Designing a minibinder for an Arabidopsis RNase H domain protein

The target is an RNase H type-1 domain-containing protein from Arabidopsis.

Target sequence: MGWCITVVHNTKWKAPPDTHIKCNYDAGFNVQNLDSTARWIIRNHDGIAQHWGSLQLDNTSTPLEAETKALLAALQQTWIRGYRRVIMEGDCETLTNLVSGSSSHNHLANLLDDIRIWAKKFSNVQFSFVRRGGNKVAHELAKLGCNSTCFYSDSCTLPIWLHQHYCNDFG

Starting binder sequence: QYEIEPDLIKIQNLYYAMAILYEKDDKGYIYIHHVLVESFKNKEEAEKILKIMAKIFKEYIKEQ

Predicted starting complex, target first:
């Protein structure tokens, strides 16, 4: 299966078609201490959130590197939740061009290769660029951090005892 | 008409135990019935929980 790049000129978020799930992702990058995070939200064709989260990114030195790692992490997070027809959407046009192969970047080559390898595992992946205004919800909802939460899907009914057991380990 | 896909995947510094339960309908269409996902710092712990996830789905299938 292939993938494609979509350029969106609107500032507003647009729901995916009913054949796809849309994952908006973003990276947080602190220039003072180089801390960086990946953030994401997965929504269906009705705009209903299925899952969202955040996680720490290791060994980042630039905002572009952080964004690239965030895309890879979000793609993997989407995969492990069973979604196979997806739109990966972010607000970094440079990264979108790099993923499509319309430009190259020696420093990020290994990360870009990993993204392409993972994307080929899906039945269909589209990489989409949206202006920052259309990505605000992913940023705000993902501020809750990366921790064990109930994940949501069409058939997500987590066994309470499994979730409770994990929560008891924290205290 | 059920199938289980268990796996263990490392994302950044965390190990994710995952199991997907698929259902195949009368017309052969396959859809996701249930998903279990949990993350751990320790790979051995993730492997242990993955076995439990798989067992949960195997028991679910027997009850159908």
């Amino acid at each position: 299966m292939g993938w494609c790049i979509t350029v969106v000129h609107n500032t507003k978020w647009k729901a995916p078609p009913d054949t796809h799930i849309k994952c908006n992702y973003d990276a947080g990058f602190n220039v003072q201490n180089l801390d960086s995070t990946a953030r994401w939200i997965i929504r269906n064709h009705d705009g209903i959130a299925q899952h969202w989260g955040s996680l720490q990114l290791d060994n980042t030195s630039t905002p572009l590197e952080a964004e690239t790692k965030a895309l890879l992490a979000a793609l993997q997070q989407t995969w492990i939740r069973g979604y196979r027809r997806v739109i990966m959407e972010g607000d970094c046009e440079t990264l979108t061009n790099l993923v499509s192969g319309s430009s190259s970047h020696n420093h990020l080559a290994n990360l870009l290769d990993d993204i392409r390898i993972w994307a080929k595992k899906f039945s269909n992946v589209q990489f989409s660029f949206v202006r920052r205004g259309g990505n605000k919800v992913a940023h705000e909802l993902a501020k809750l951090g990366c921790n064990s939460t109930c994940f949501y899907s069409d058939s997500c009914t987590l066994p309470i005892w499994l979730h409770q057991h994990y929560c008891n380990d924290f205290g | 008409q059920y199938e289980i896909e268990p796996d263990l995947i490392k994302i950044q510094n965390l190990y994710y135990a995952m199991a997907i339960l698929y259902e195949k309908d009368d017309k052969g269409y396959i859809y996701i019935h249930h998903v279990l996902v949990e993350s751990f710092k320790n790979k051995e712990e993730a492997e242990k929980i993955l076995k439990i996830m798989a067992k949960i789905f195997k028991e679910y299938i027997k009850e159908q």

All structures and binding effects here are predicted by computation, and none is measured.

1. Problem: What does I32Y do in the binder's third strand? Solution: It is predicted to leave binding about the same. Ile32 rests against target Gly82, whereas the larger tyrosine only grazes target Cys156. The binder shifts and gains hydrogen bonds through its Tyr22 and His33, perhaps offsetting the loss. The starting design remains the incumbent, the best so far.

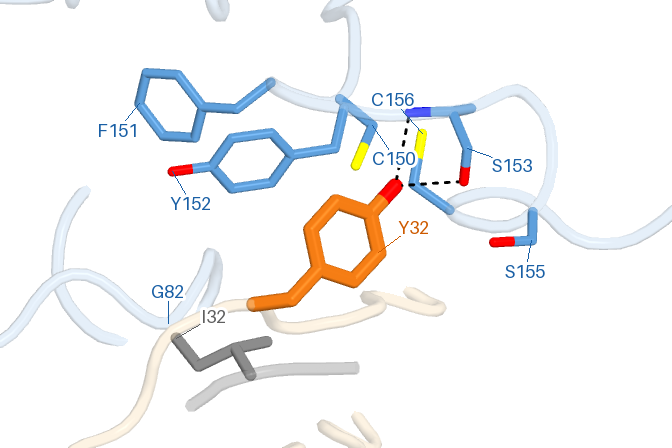
I32Y, with the old side chain in gray, the new one in orange and target residues, including Gly82 and Cys156, in blue. Only one of the repeated predictions is pictured each time, with dashes for its possible hydrogen bonds; the text goes by what most predictions agree on, which may be fewer bonds.

2. Problem: How does I32L fare at the same position? Solution: This mutation is predicted to improve binding and is kept. The binder shifts, leaving leucine only brushing target Arg81, Gly82 and Tyr83. Such light contacts do not explain the gain.

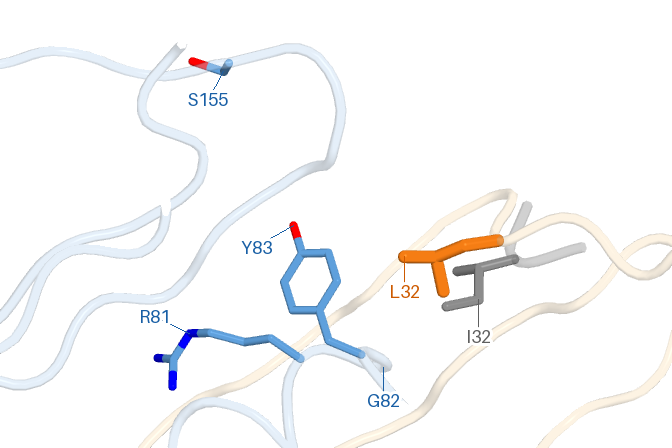
I32L beside target Arg81, Gly82 and Tyr83.

3. Problem: What follows from Y16F in the second strand? Solution: Binding is predicted to improve, making this variant the incumbent. Without its hydroxyl, the ring loses a hydrogen bond to target Gln77 but still lies against Gln77 and Ile80, and now reaches Tyr152. As the binder resettles, its Leu14 meets target Phe151 and Tyr152, and its Ser39 also meets Tyr152. The wider nonpolar contact probably outweighs the lost bond.

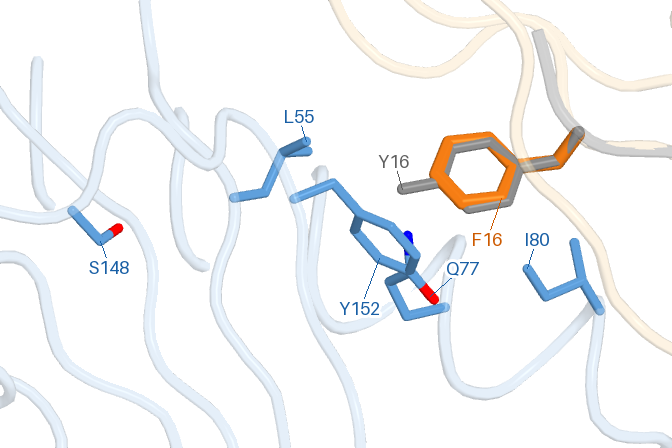
Y16F among target Gln77, Ile80 and Tyr152.

4. Problem: Does Q12E, in the loop after the first strand, matter? Solution: Predicted binding hardly changes, so the incumbent stays. Glutamate is similar in shape to glutamine and preserves both the packing against target Leu55 and Leu57 and the hydrogen bond to the target's Asp58 backbone.

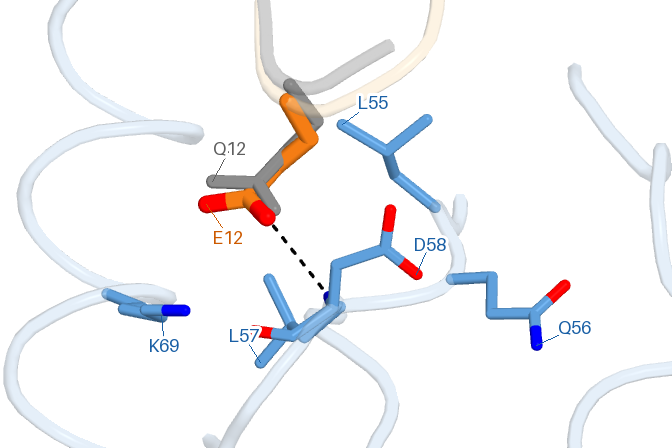
Q12E near target Leu55, Leu57 and Asp58.

5. Problem: What if Q12M accompanies the strand mutations Y22F and V35A? Solution: The set is predicted to impair binding severely and is dropped. In the incumbent, Gln12 bonds to the target's Asp58 backbone, Tyr22 skims target Gly82 and Arg84, and Val35 leans on target Arg81. The variant cannot be placed reliably on the target, so its contacts are unknown, and no single mutation can be blamed.

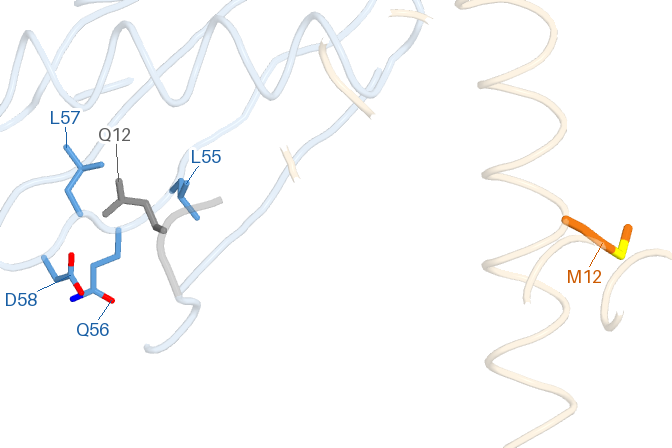
Q12M overlaid on the incumbent's pose, near target Leu55, Leu57 and Asp58.

6. Problem: How do F16Y and I20V in the second strand combine with N42T in a loop? Solution: They are predicted to impair binding greatly, and the incumbent stands. Tyr16 regains its hydrogen bond to target Gln77, but the binder moves and its residues 14, 16 and 39 lose target Tyr152. Val20 makes only faint contact with target Gly82, and binder position 42 has no lasting partner either way. Undoing the packing gained in variant 3 is a plausible cause, though F16Y is not isolated here.

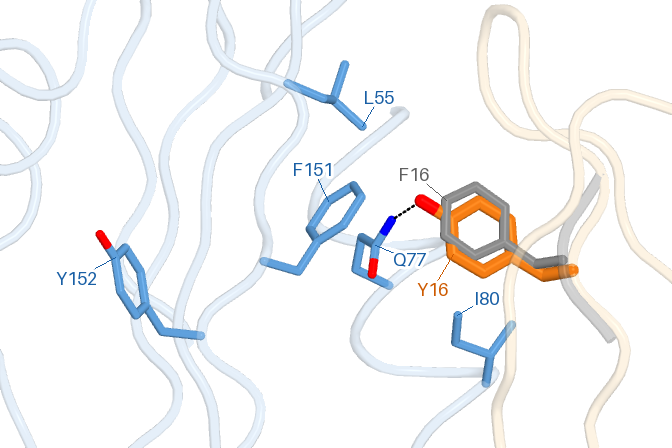
F16Y with target Gln77, Ile80 and Tyr152.

7. Problem: What comes of the loop mutation N13R with I20V and the third-strand mutation S39P? Solution: Together they are predicted to improve binding, and all are carried forward. Where Asn13 offers target Asp58 a hydrogen bond, the long, positive Arg13 offers packing and a salt bridge. Val20 retains target Gly82, Pro39 retains target Tyr152, and binder Tyr22 gains hydrogen bonds to target Arg84 and the Gly82 backbone. The charge pairing may help, but its share is unknown.

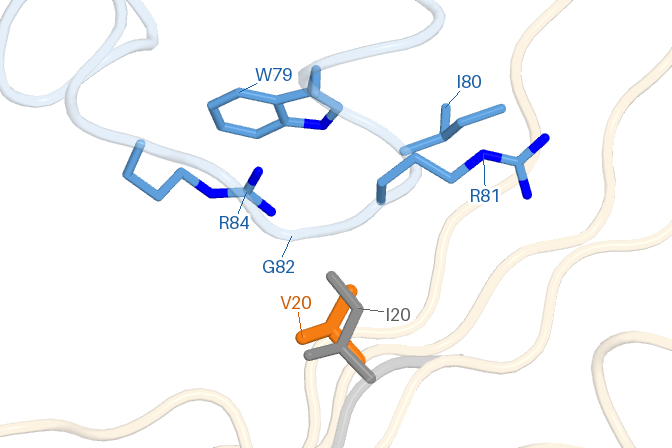
I20V beside target Ile80, Gly82 and Arg84.

8. Problem: What is the effect of K10R in the first strand? Solution: No appreciable change in binding is predicted, and Lys10 stays. Either positive side chain merely brushes target Gln76, which suggests little is at stake in this exchange.

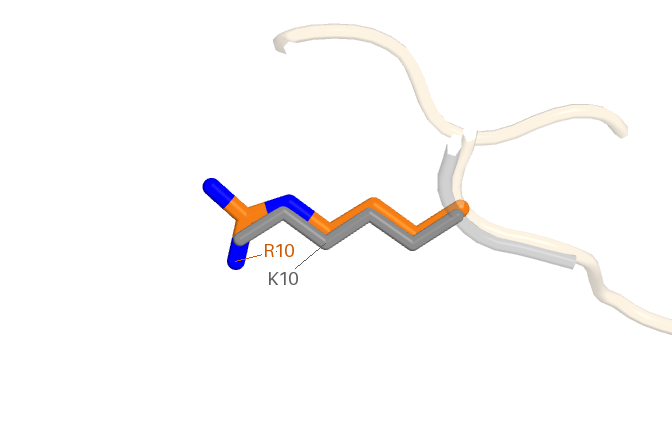
K10R, with no target residue close enough to draw.

9. Problem: How does Q12M fare with the strand mutations E5Q and M18V? Solution: This combination is predicted to impair binding and is set aside. Neutral Gln5 loses the salt bridge to target Arg84, and binder Tyr22 loses its hydrogen bond to that arginine. Met12 still covers target Leu55 and Leu57 but gives up the bond to the Asp58 backbone, while Val18 keeps contact with target Ile80. The missing polar links are the likely cost.

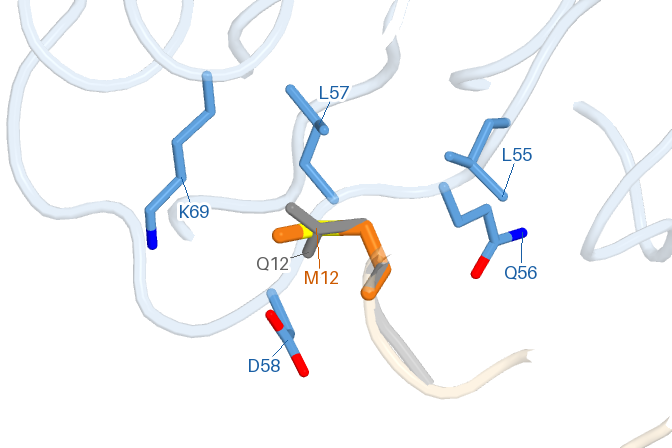
Q12M alongside target Leu55, Leu57 and Asp58.

10. Problem: What happens with R13L in the loop and V20I and V37L in the strands? Solution: They are predicted to impair binding sharply, so none is kept. Leucine cannot reproduce Arg13's salt bridge to target Asp58, and the other mutations enlarge side chains that sit against target Gly82, Ile80 and Arg81. No trustworthy bound arrangement emerges, so lost charge and crowding remain guesses.

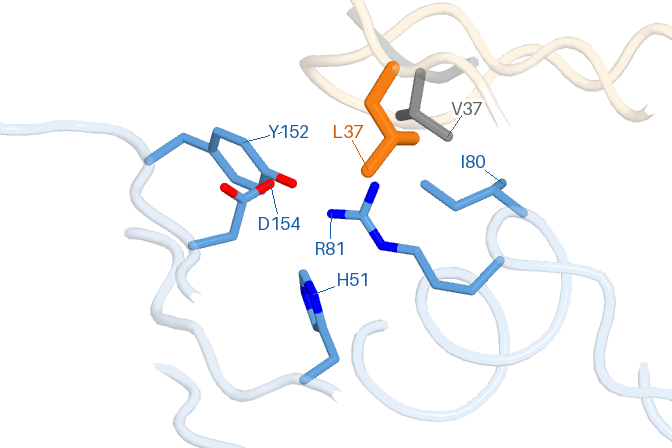
V37L overlaid on the incumbent's pose, near target Ile80 and Arg81.

11. Problem: What does E5V do alone in the first strand? Solution: It is predicted to impair binding greatly and is rejected. Valine has no stable target contact to replace the salt bridge to Arg84. The binder shifts, its Leu14 and Phe16 leaving target Tyr152 and its Val20 leaving target Gly82. The salt bridge may therefore help position the whole sheet.

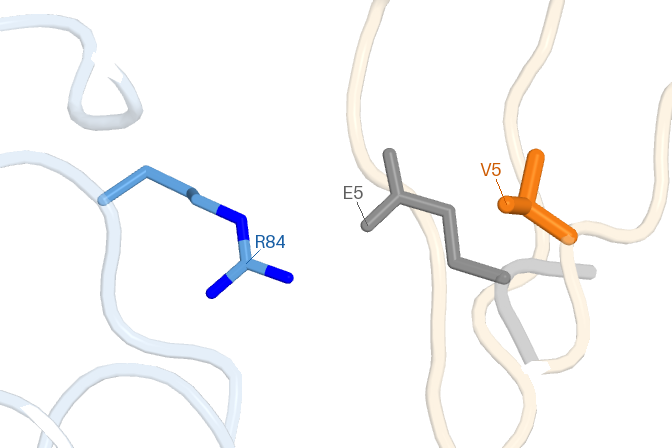
E5V next to target Arg84.

12. Problem: Does M53F in the binder's helix make a difference? Solution: Binding is predicted to stay much the same, and the incumbent is retained. Neither side chain has a persistent target contact, which probably explains the indifference.

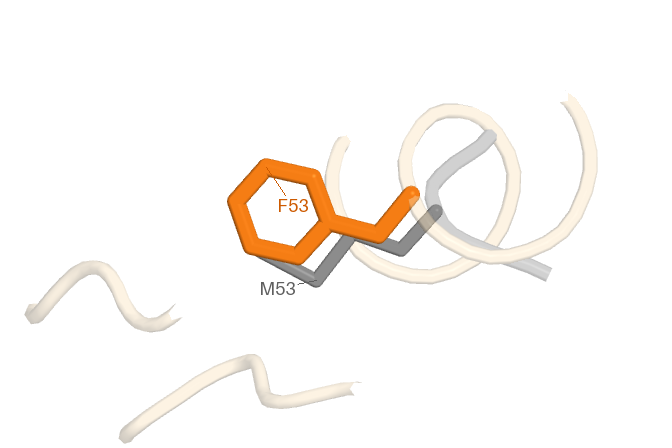
M53F, with no target residue within drawing range.

13. Problem: What about Q12E together with I9V and I30R in the strands and K58E in the helix? Solution: The variant is predicted to improve binding and becomes the incumbent. Val9 keeps target Trp118 and adds Ile80. Glu12 preserves the loop's contacts, though it lies near the equally negative target Asp58. Arg30 brings positive charge close to target Arg84, and binder position 58 remains without a steady partner. Since Q12E alone makes little difference in variant 4, Val9's added packing is a possible explanation, but it is not tested separately.

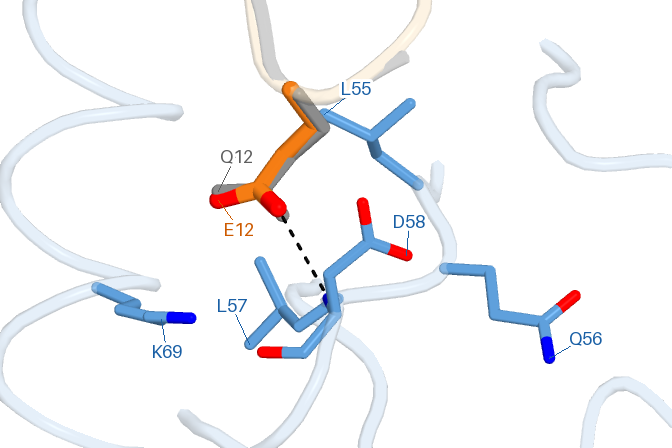
Q12E with target Leu55, Leu57, Asp58 and Lys69.

14. Problem: How does the third strand respond to L32P? Solution: Predicted binding is essentially unchanged, and Leu32 stays. Proline often disrupts strands, but here it sits against target Gly82 and Tyr83 as leucine does.

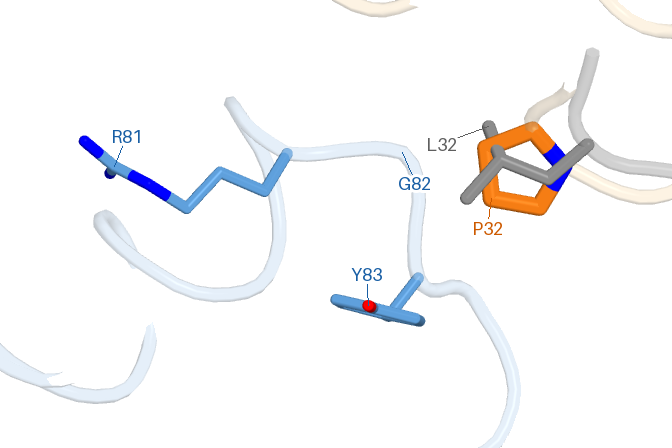
L32P beside target Gly82 and Tyr83.

15. Problem: What results from the loop mutation K27N? Solution: It is predicted to impair binding severely and is discarded. Neither residue holds a target contact, so there is no local explanation. Elsewhere, binder Val20 and Tyr22 lose contacts with target Gly82, while binder His34 and Leu36 engage target Ile80, suggesting an indirect effect.

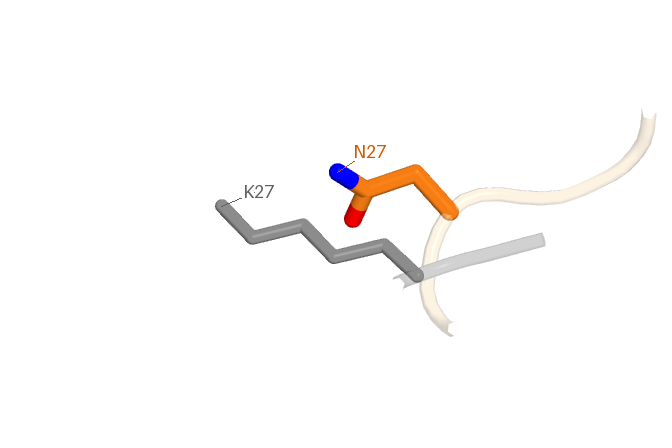
K27N, with no target residue near enough to show.

16. Problem: What do the loop mutations E12D, R13L and K41R do alongside L32E? Solution: The group is predicted to impair binding heavily, and the incumbent holds. The shorter Asp12 loses target Leu55, Leu13 loses target Phe151 and the Asp58 salt bridge, and charged Glu32 leaves target Gly82 and Tyr83. Arg41 reaches target Phe151, but the binder shifts and its Glu5 salt bridge breaks. Any of these losses could contribute.

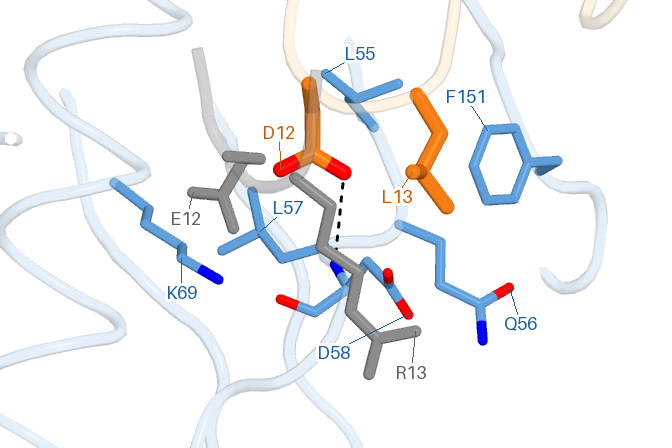
E12D and R13L near target Leu55, Leu57, Asp58 and Phe151.

17. Problem: How do E5D and D7Q in the first strand fare with K41R? Solution: They are predicted to impair binding greatly and are not adopted. Asp5 keeps the negative charge but loses the salt bridge to target Arg84, perhaps because it is too short. Gln7 grazes target Trp79 as Asp7 does, and Arg41 finds no steady partner. Binder Val20 and Tyr22 again lose contacts with target Gly82.

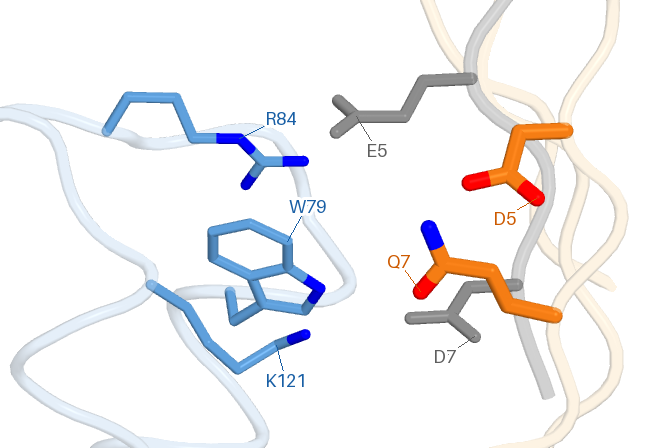
D7Q and E5D near target Trp79, Arg84 and Lys121.

The best design overall is variant 13, which carries I9V, Q12E, N13R, Y16F, I20V, I30R, L32 in place of isoleucine, S39P and K58E. Together these are predicted to improve binding greatly over the start, and the interface is modelled with confidence.

Final binder sequence: QYEIEPDLVKIERLYFAMAVLYEKDDKGYRYLHHVLVEPFKNKEEAEKILKIMAKIFEEYIKEQ

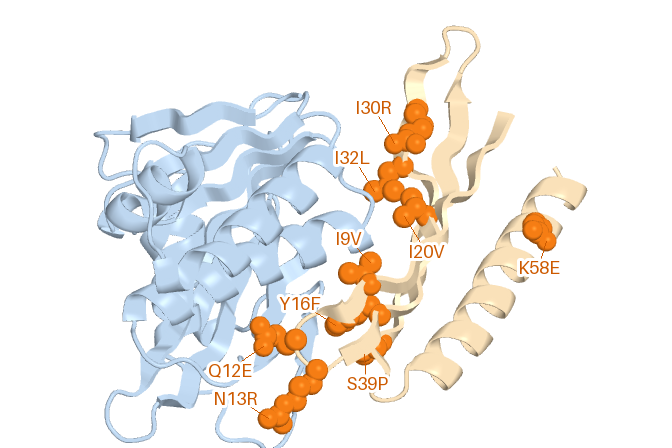
The final complex, with the target in pale blue, the binder in pale orange and side chains that differ from the start as orange spheres.

For this target, the predictions favor a largely nonpolar sheet laid across the helix bearing Gln77, Ile80 and Arg81. Binder Val9, Ile11, Phe16, Met18, Val35 and Val37 supply that surface, while Leu14, Phe16 and Pro39 meet target Tyr152. Phenylalanine is preferred to tyrosine at binder position 16. Near target Gly82, the favored arrangement uses binder Val20, a hydrogen bond from Tyr22, and leucine or proline at position 32.

At the edges, the predictions favor long, charged side chains: binder Glu5 opposite target Arg84 and, on evidence from combined mutations only, binder Arg13 opposite target Asp58. Glutamine or glutamate suits binder position 12. They argue against removing the charge at position 5, and less directly against shortening that side chain. They also discourage changes that pull the sheet away from target Gly82 or Tyr152, which can come from a mutation such as K27N that has no target contact of its own.